Mutating a minibinder against an exonuclease domain-containing protein

Target, an exonuclease domain-containing protein from Euteleostomi: SRGSRDHEEEMVGVGPDGEESILARVSLVNKFGKCIYDKYVKPTEKVTDYRTAVSGIRPEDIKDGEPADKPLHPSPTS

Starting minibinder: PPSLREILANIPNAFRDLLKETGSPRRALEYIVMYIRMLRREGFHSQAARLAVRGLDQAIKYGFYDIIHDILEAAQQ

Predicted structure:
């Protein structure tokens, strides 16, 4: 079900093992199911794993992405 | 801080005006999250979505991941 999902943030892998996450796409869907915001974010670190099968992100998507002043890492869980 | 009615009248300039008032991009965006939540509660869903789009552009620019997440949660309801 798309209406209850929290897939508004898509991550790619950075770091030597590709296990660290950085934000690479932000989207917002309204209550009618229409996408009203969808932007790729240009990573500030080298991508080592695009995670395409899960993220849907390819290298060509990110090259046009919005720049950010700082790396967009999720906060650590602890 | 501006009233909800004042925000509704000038959504395109809300961040600029809040930045002038607060002197802080982070605080201006924290207010924007608050106003998105208020607009949704009052039934102004289209206006909340428009404010969210404006806030997302700025939060990405400044690199405030926590605020990006808060905006998405606030606007998604």
């Amino acid at each position: 079900s798309r209406g209850s999902r929290d897939h508004e943030e898509e991550m790619v892998g950075v770091g030597p093992d590709g296990e660290e996450s950085i934000l690479a796409r932000v989207s917002l869907v309204n209550k009618f199911g229409k996408c009203i915001y969808d932007k790729y974010v240009k990573p500030t670190e080298k991508v080592t794993d695009y995670r395409t099968a899960v993220s849907g992100i390819r290298p060509e998507d990110i090259k046009d992405g919005e720049p950010a002043d700082k790396p967009l890492h999720p906060s650590p869980t602890s | 801080p501006p009233s909800l009615r004042e925000i509704l009248a000038n959504i395109p300039n809300a961040f600029r005006d809040l930045l002038k008032e607060t002197g802080s991009p982070r605080r201006a965006l924290e207010y924007i999250v608050m106003y998105i939540r208020m607009l949704r509660r009052e039934g102004f869903h289209s206006q909340a979505a428009r404010l969210a789009v404006r806030g997302l552009d700025q939060a990405i620019k400044y690199g405030f991941y926590d605020i990006i997440h808060d905006i998405l949660e606030a606007a998604q309801q």

All structures and binding effects here were computed, and none has been tested experimentally.

1. The first candidate was H69R, in binder helix 5, where His69 hydrogen-bonded to and packed against target Glu9. Predicted affinity was essentially unchanged, so the starting design remained the running best. Arg69 only grazed Glu9, which may explain why a positive charge beside this acid brought no gain.

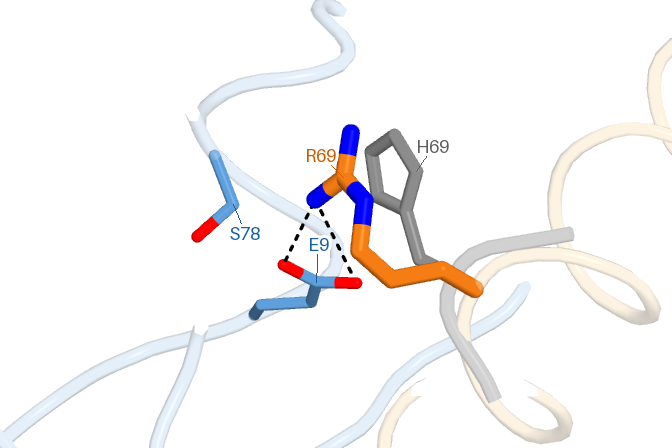
H69R near target Glu9 and Ser78, with the old side chain gray, the new one orange and target residues blue. Throughout, dashed lines are the polar contacts of just the one model drawn; the text follows the consensus of the predictions, so the two can differ.

2. Y65H replaced a helix 5 tyrosine that hydrogen-bonded to target Glu9 and lay against Met11, Leu23, Leu72, His73 and Pro74. The modelled interface deteriorated sharply, and the mutation was dropped. The binder shifted, His65 touched only target Ile22, and binder Lys61 lost its backbone hydrogen bond to target Asp69. A smaller, more polar ring probably suited this largely nonpolar patch poorly.

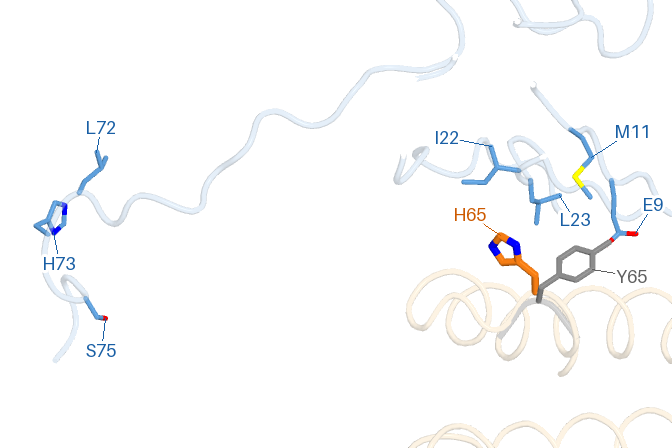
Y65H with target Glu9, Met11, Ile22, Leu23, Leu72 and His73.

3. Next came A49I, L56F, I60L and A75G. In helix 4, Ala49 brushed target Ile36, while Leu56 and Ile60 packed against Val26 and Tyr37, with Ile60 also reaching Val41. Ala75, in helix 5, rested on target Leu28. The set was computed to be strongly unfavorable and was discarded. No reliable binding arrangement emerged; reshaped hydrophobic contacts or a helix loosened by glycine could have been responsible.

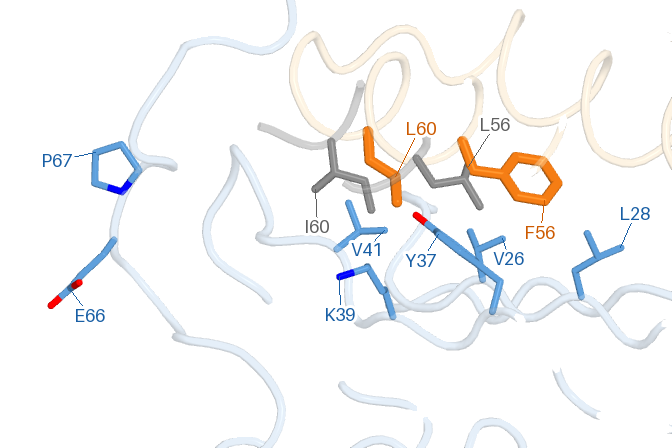
I60L and L56F with target Val26, Leu28, Tyr37 and Val41.

4. V53P changed a helix 4 residue lying on target Tyr37, and Q76R changed a tail residue lying on target Glu8. Predicted affinity increased, making this the running best. Pro53 kept the Tyr37 contact, and binder Asp57 added a hydrogen bond involving the backbone with that tyrosine. Arg76 formed a salt bridge with Glu8, despite approaching the like-charged target Arg5. That bridge plausibly helped, though neither mutation was tried alone.

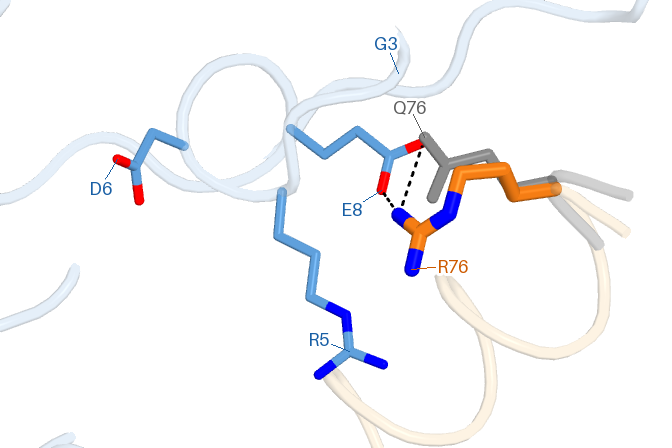
Q76R with target Arg5, Asp6 and Glu8.

5. D57H replaced the helix 4 aspartate that hydrogen-bonded to target Tyr37 and formed a salt bridge with Lys39. The predicted effect was positive, and His57 joined the running best. Yet it made only glancing contact with target Tyr37 and Glu66, and binder Tyr65 lost touch with target Leu72. The contacts did not explain the gain.

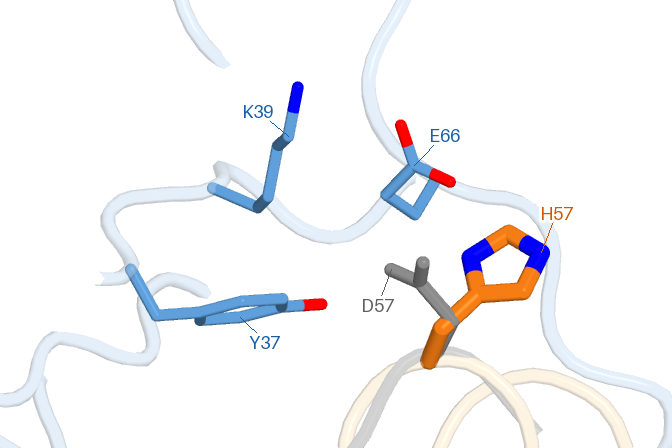
D57H with target Tyr37, Lys39 and Glu66.

6. L56K and Y65R put positive charges where Leu56 packed on target Val26 and Tyr37, and where Tyr65 covered the patch around Met11 and Leu23. Predicted affinity decreased steeply, and neither was kept. The binder could not be placed with confidence. Charged groups are costly to bury against nonpolar surfaces, so either mutation could have done the damage.

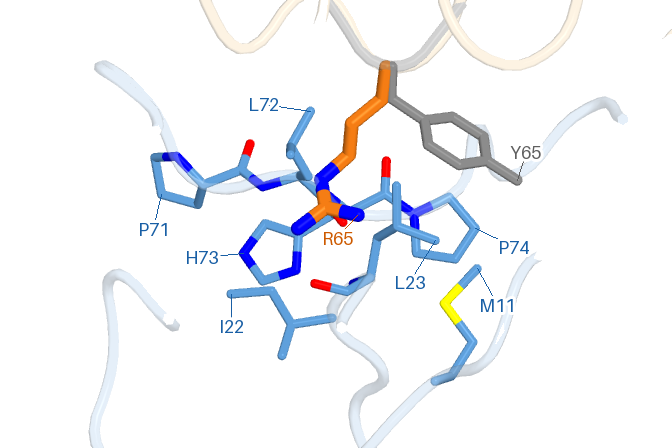
Y65R, overlaid on the earlier design's pose, with target Met11, Leu23, Leu72 and Pro74.

7. This candidate paired H57W with R76A. In the running best, His57 skimmed target Tyr37 and Glu66, and Arg76 now only brushed Leu28. The pair was computed to be highly unfavorable and was set aside. Trp57 hydrogen-bonded to target Glu66 and Ala76 touched Asp6, but binder Leu56 and Ile60 both came off target Val26. The new contacts apparently could not make up for that lost hydrophobic packing.

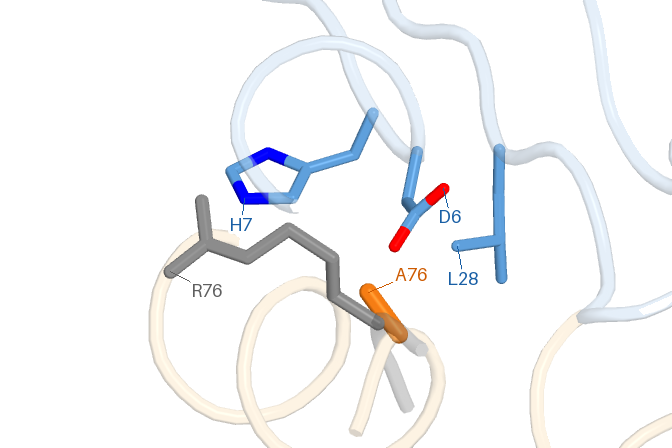
R76A with target Asp6, His7 and Leu28.

8. P53I, at the contact with target Tyr37, was combined with Y65H, at the patch around target Met11 and Leu23. The predicted effect was strongly negative, leaving the running best in place. Ile53 added target Ile36, and His65 packed on Leu23, Leu72, His73 and Pro74, hydrogen-bonding to the His73 backbone. However, it missed Glu9 and Met11, and binder Ile60 left Tyr37. Given candidate 2, His65 was the likelier cause.

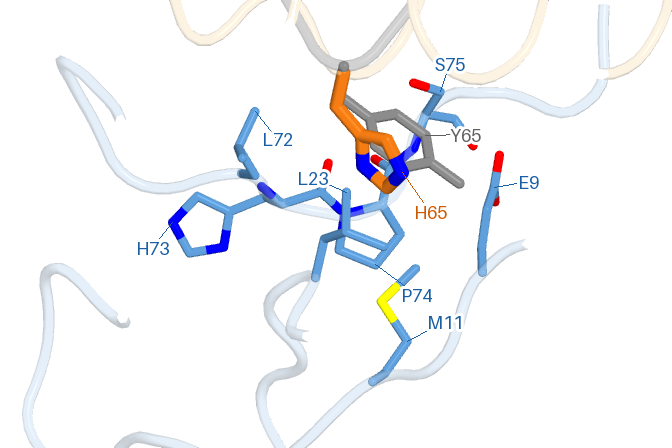
Y65H with target Glu9, Met11, Leu23, Leu72, His73 and Pro74.

9. F64Y added a hydroxyl to the loop phenylalanine resting on target Lys70, while R76Q restored the original tail residue where arginine grazed Leu28. The modelled interface deteriorated badly, and both were rejected. With no trustworthy model of the complex, the cause stayed unclear, although losing a positive charge near the target's acidic stretch may have contributed.

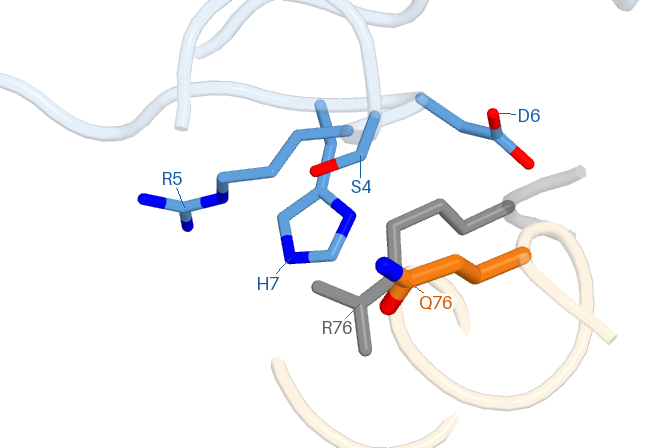
R76Q with target Ser4, Arg5, Asp6 and His7.

10. H45W, F64Q, Y65M and H69R went in together. His45, in helix 4, touched target Lys31, Phe64 touched Lys70, Tyr65 covered the Leu23 patch, and both Tyr65 and His69 hydrogen-bonded to Glu9. The modelled interface improved, and all four entered the running best. Trp45 stayed on Lys31, Gln64 made little contact, and Met65 packed on target Leu23 and Leu72, suggesting that a flexible nonpolar chain could stand in for the ring. Arg69 now formed a salt bridge with Glu9 and touched Pro74. Binder Leu56 also reached Leu28, and His57 hydrogen-bonded to Glu66. Since H69R alone had been neutral, any benefit from it probably depended on the other changes.

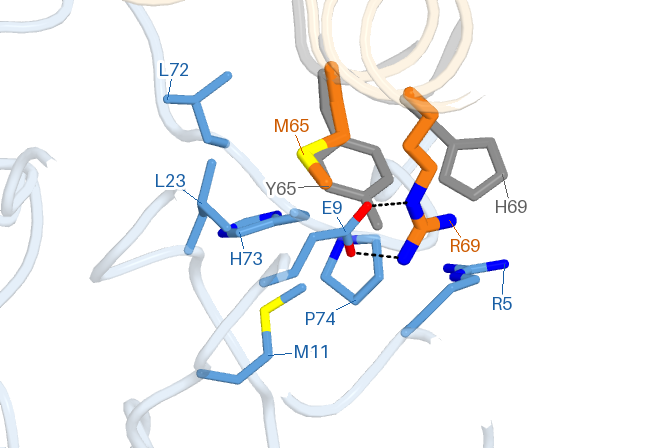
Y65M and H69R with target Glu9, Met11, Leu23, Leu72 and Pro74.

11. The next set was W45H, P53L, I60V and R76Q. Trp45 lay on target Lys31, Pro53 on Ile36 and Tyr37, and Ile60 on Val26, Tyr37 and Val41, while Arg76 formed a salt bridge with Glu8. Predicted affinity decreased greatly, so none was retained. The binding geometry was too uncertain to interpret, but shortening Ile60 and removing the Arg76 charge were both plausible costs.

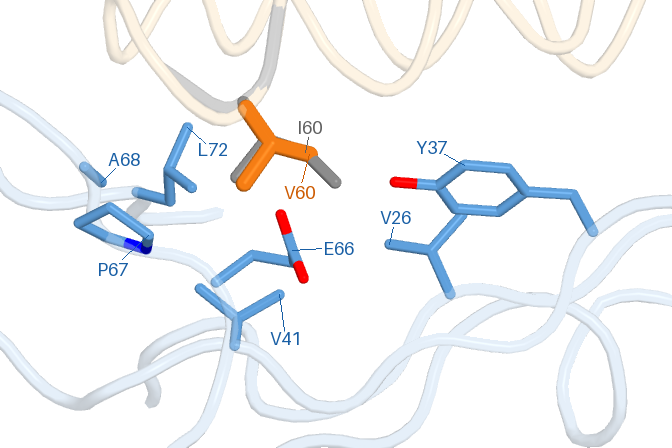
I60V, overlaid on the earlier design's pose, with target Val26, Tyr37 and Val41.

12. H57Q, I68L, L72I and Q77L followed. His57 hydrogen-bonded to target Glu66, and the terminal Gln77 brushed Lys31. In helix 5, Ile68 packed on target Val26 and Leu72, and the binder's own Leu72 on Glu8, Glu9, Val26 and Leu28. The combination was computed to be very unfavorable and was dropped. It gave no dependable complex. Swapping leucine and isoleucine preserves hydrophobicity but moves the branch point, which may have spoiled the fit.

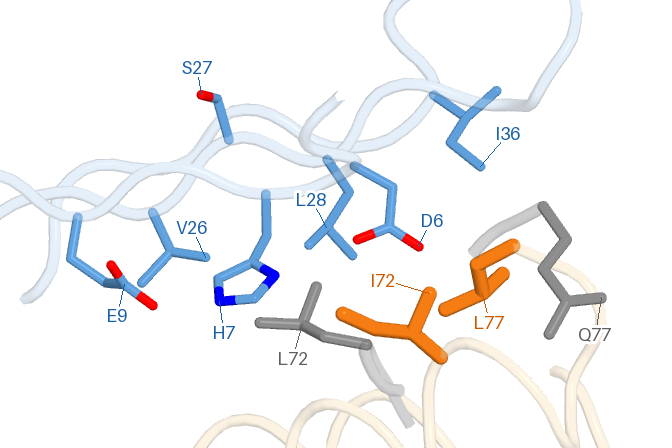
L72I and Q77L with target Glu9, Val26, Ser27 and Leu28.

13. This candidate carried Y62H, M65F, L72R and R76M. Tyr62, in helix 4, skimmed target Asp69 and Lys70, Met65 sat on the Leu23 patch, binder Leu72 covered Val26 and Leu28, and Arg76 paired with Glu8. The predicted effect was negative, and the running best stood. His62 remained peripheral, while Phe65 covered more of its patch. Arg72 left Val26, forming a salt bridge with target Glu10 and hydrogen bonds with His7 and the Ser27 backbone. The bridges to Glu8 and Glu9 both disappeared, and these losses probably outweighed the new contacts.

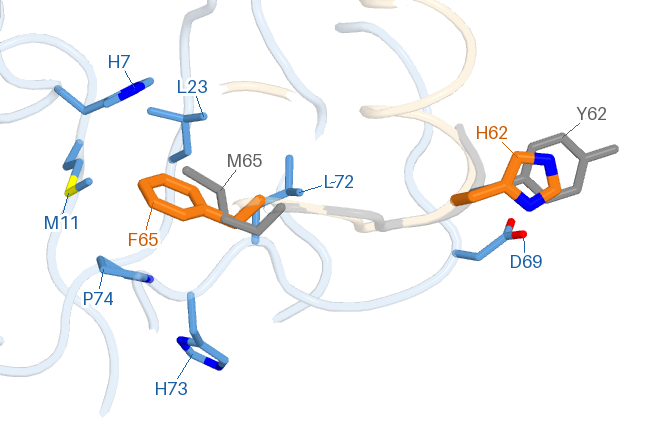
M65F and Y62H with target Met11, Leu23, Asp69, Leu72 and Pro74.

14. H57D returned the original aspartate to the position where histidine hydrogen-bonded to target Glu66. Predicted affinity stayed about level, so His57 was kept. Asp57 recovered its hydrogen bonds to target Tyr37 and its salt bridge with Lys39, while binder Leu56 lost Leu28. The advantage of histidine in candidate 5 thus seemed to depend on the surrounding sequence.

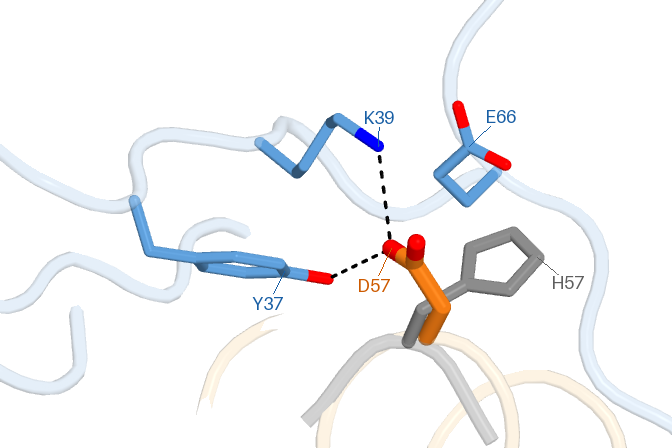
H57D with target Tyr37, Lys39 and Glu66.

15. I60M altered only the helix 4 isoleucine nestled against target Val26, Tyr37 and Val41. The modelled interface deteriorated markedly, and Ile60 stayed. Met60 kept Val26 and Tyr37 but traded Val41 for Glu66, and binder His57 lost its hydrogen bond to that glutamate. The site seemed to need isoleucine's particular shape, consistent with the poor predictions for the sets containing leucine or valine there.

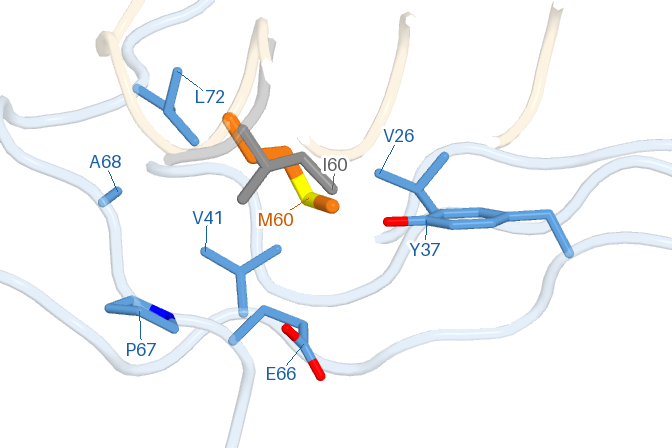
I60M with target Val26, Tyr37, Val41 and Glu66.

16. A52R, L56R, R69M and L72R were combined. Ala52, in helix 4, grazed target Leu28, binder Leu56 and Leu72 both packed on Val26 and Leu28, and Arg69 paired with Glu9. Predicted affinity decreased heavily, and the set was discarded. No convincing bound arrangement was found, probably because charges crowded a hydrophobic surface while the partner for Glu9 was removed.

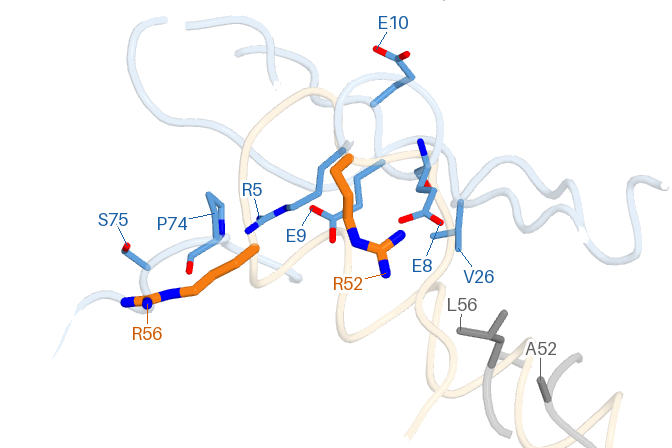
L56R and A52R, overlaid on the earlier design's pose, with target Glu8, Glu9, Glu10 and Val26.

The best design overall was candidate 10, carrying H45W, V53P, D57H, F64Q, Y65M, H69R and Q76R. Its interface was modelled with confidence, and its predicted binding was far better than that of the start.

Final minibinder: PPSLREILANIPNAFRDLLKETGSPRRALEYIVMYIRMLRREGFWSQAARLAPRGLHQAIKYGQMDIIRDILEAARQ

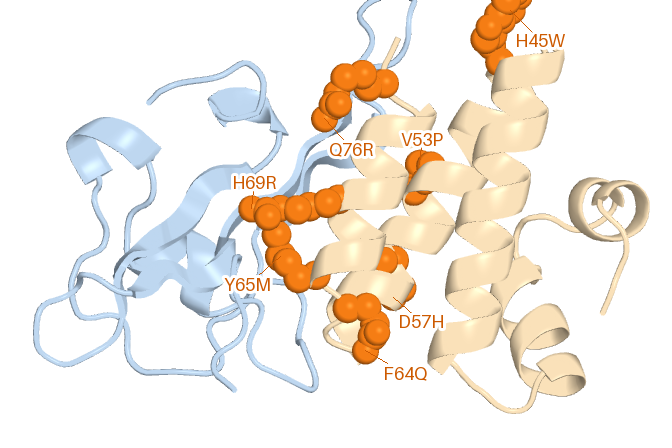
The final complex, with the target pale blue, the binder pale orange and the side chains that differ from the start as orange spheres.

For this target, the predictions favored a hydrophobic center, with binder Leu56, Ile60, Ile68 and Leu72 surrounding target Val26 and extending over Leu28, Tyr37 and Val41. Pro53 and Ala75 flanked it, and Trp45 rested on target Lys31. Position 65 favored a sizeable, mostly nonpolar side chain, methionine or tyrosine, against target Leu23 and Leu72.

At the edges, the favored design had Arg69 and Arg76 facing target Glu9 and Glu8, although neither arginine was shown to help alone. Binder Lys61 held a backbone hydrogen bond to target Asp69, and position 57 accepted either histidine toward Glu66 or aspartate toward Tyr37 and Lys39.

The clearest things to avoid were histidine at 65 and methionine at 60, each computed to be very unfavorable by itself. On the weaker evidence of combined mutations, the predictions also disfavored positive charges at binder positions 56, 65 and 72, reshaping the central hydrophobic residues, and giving up Arg76.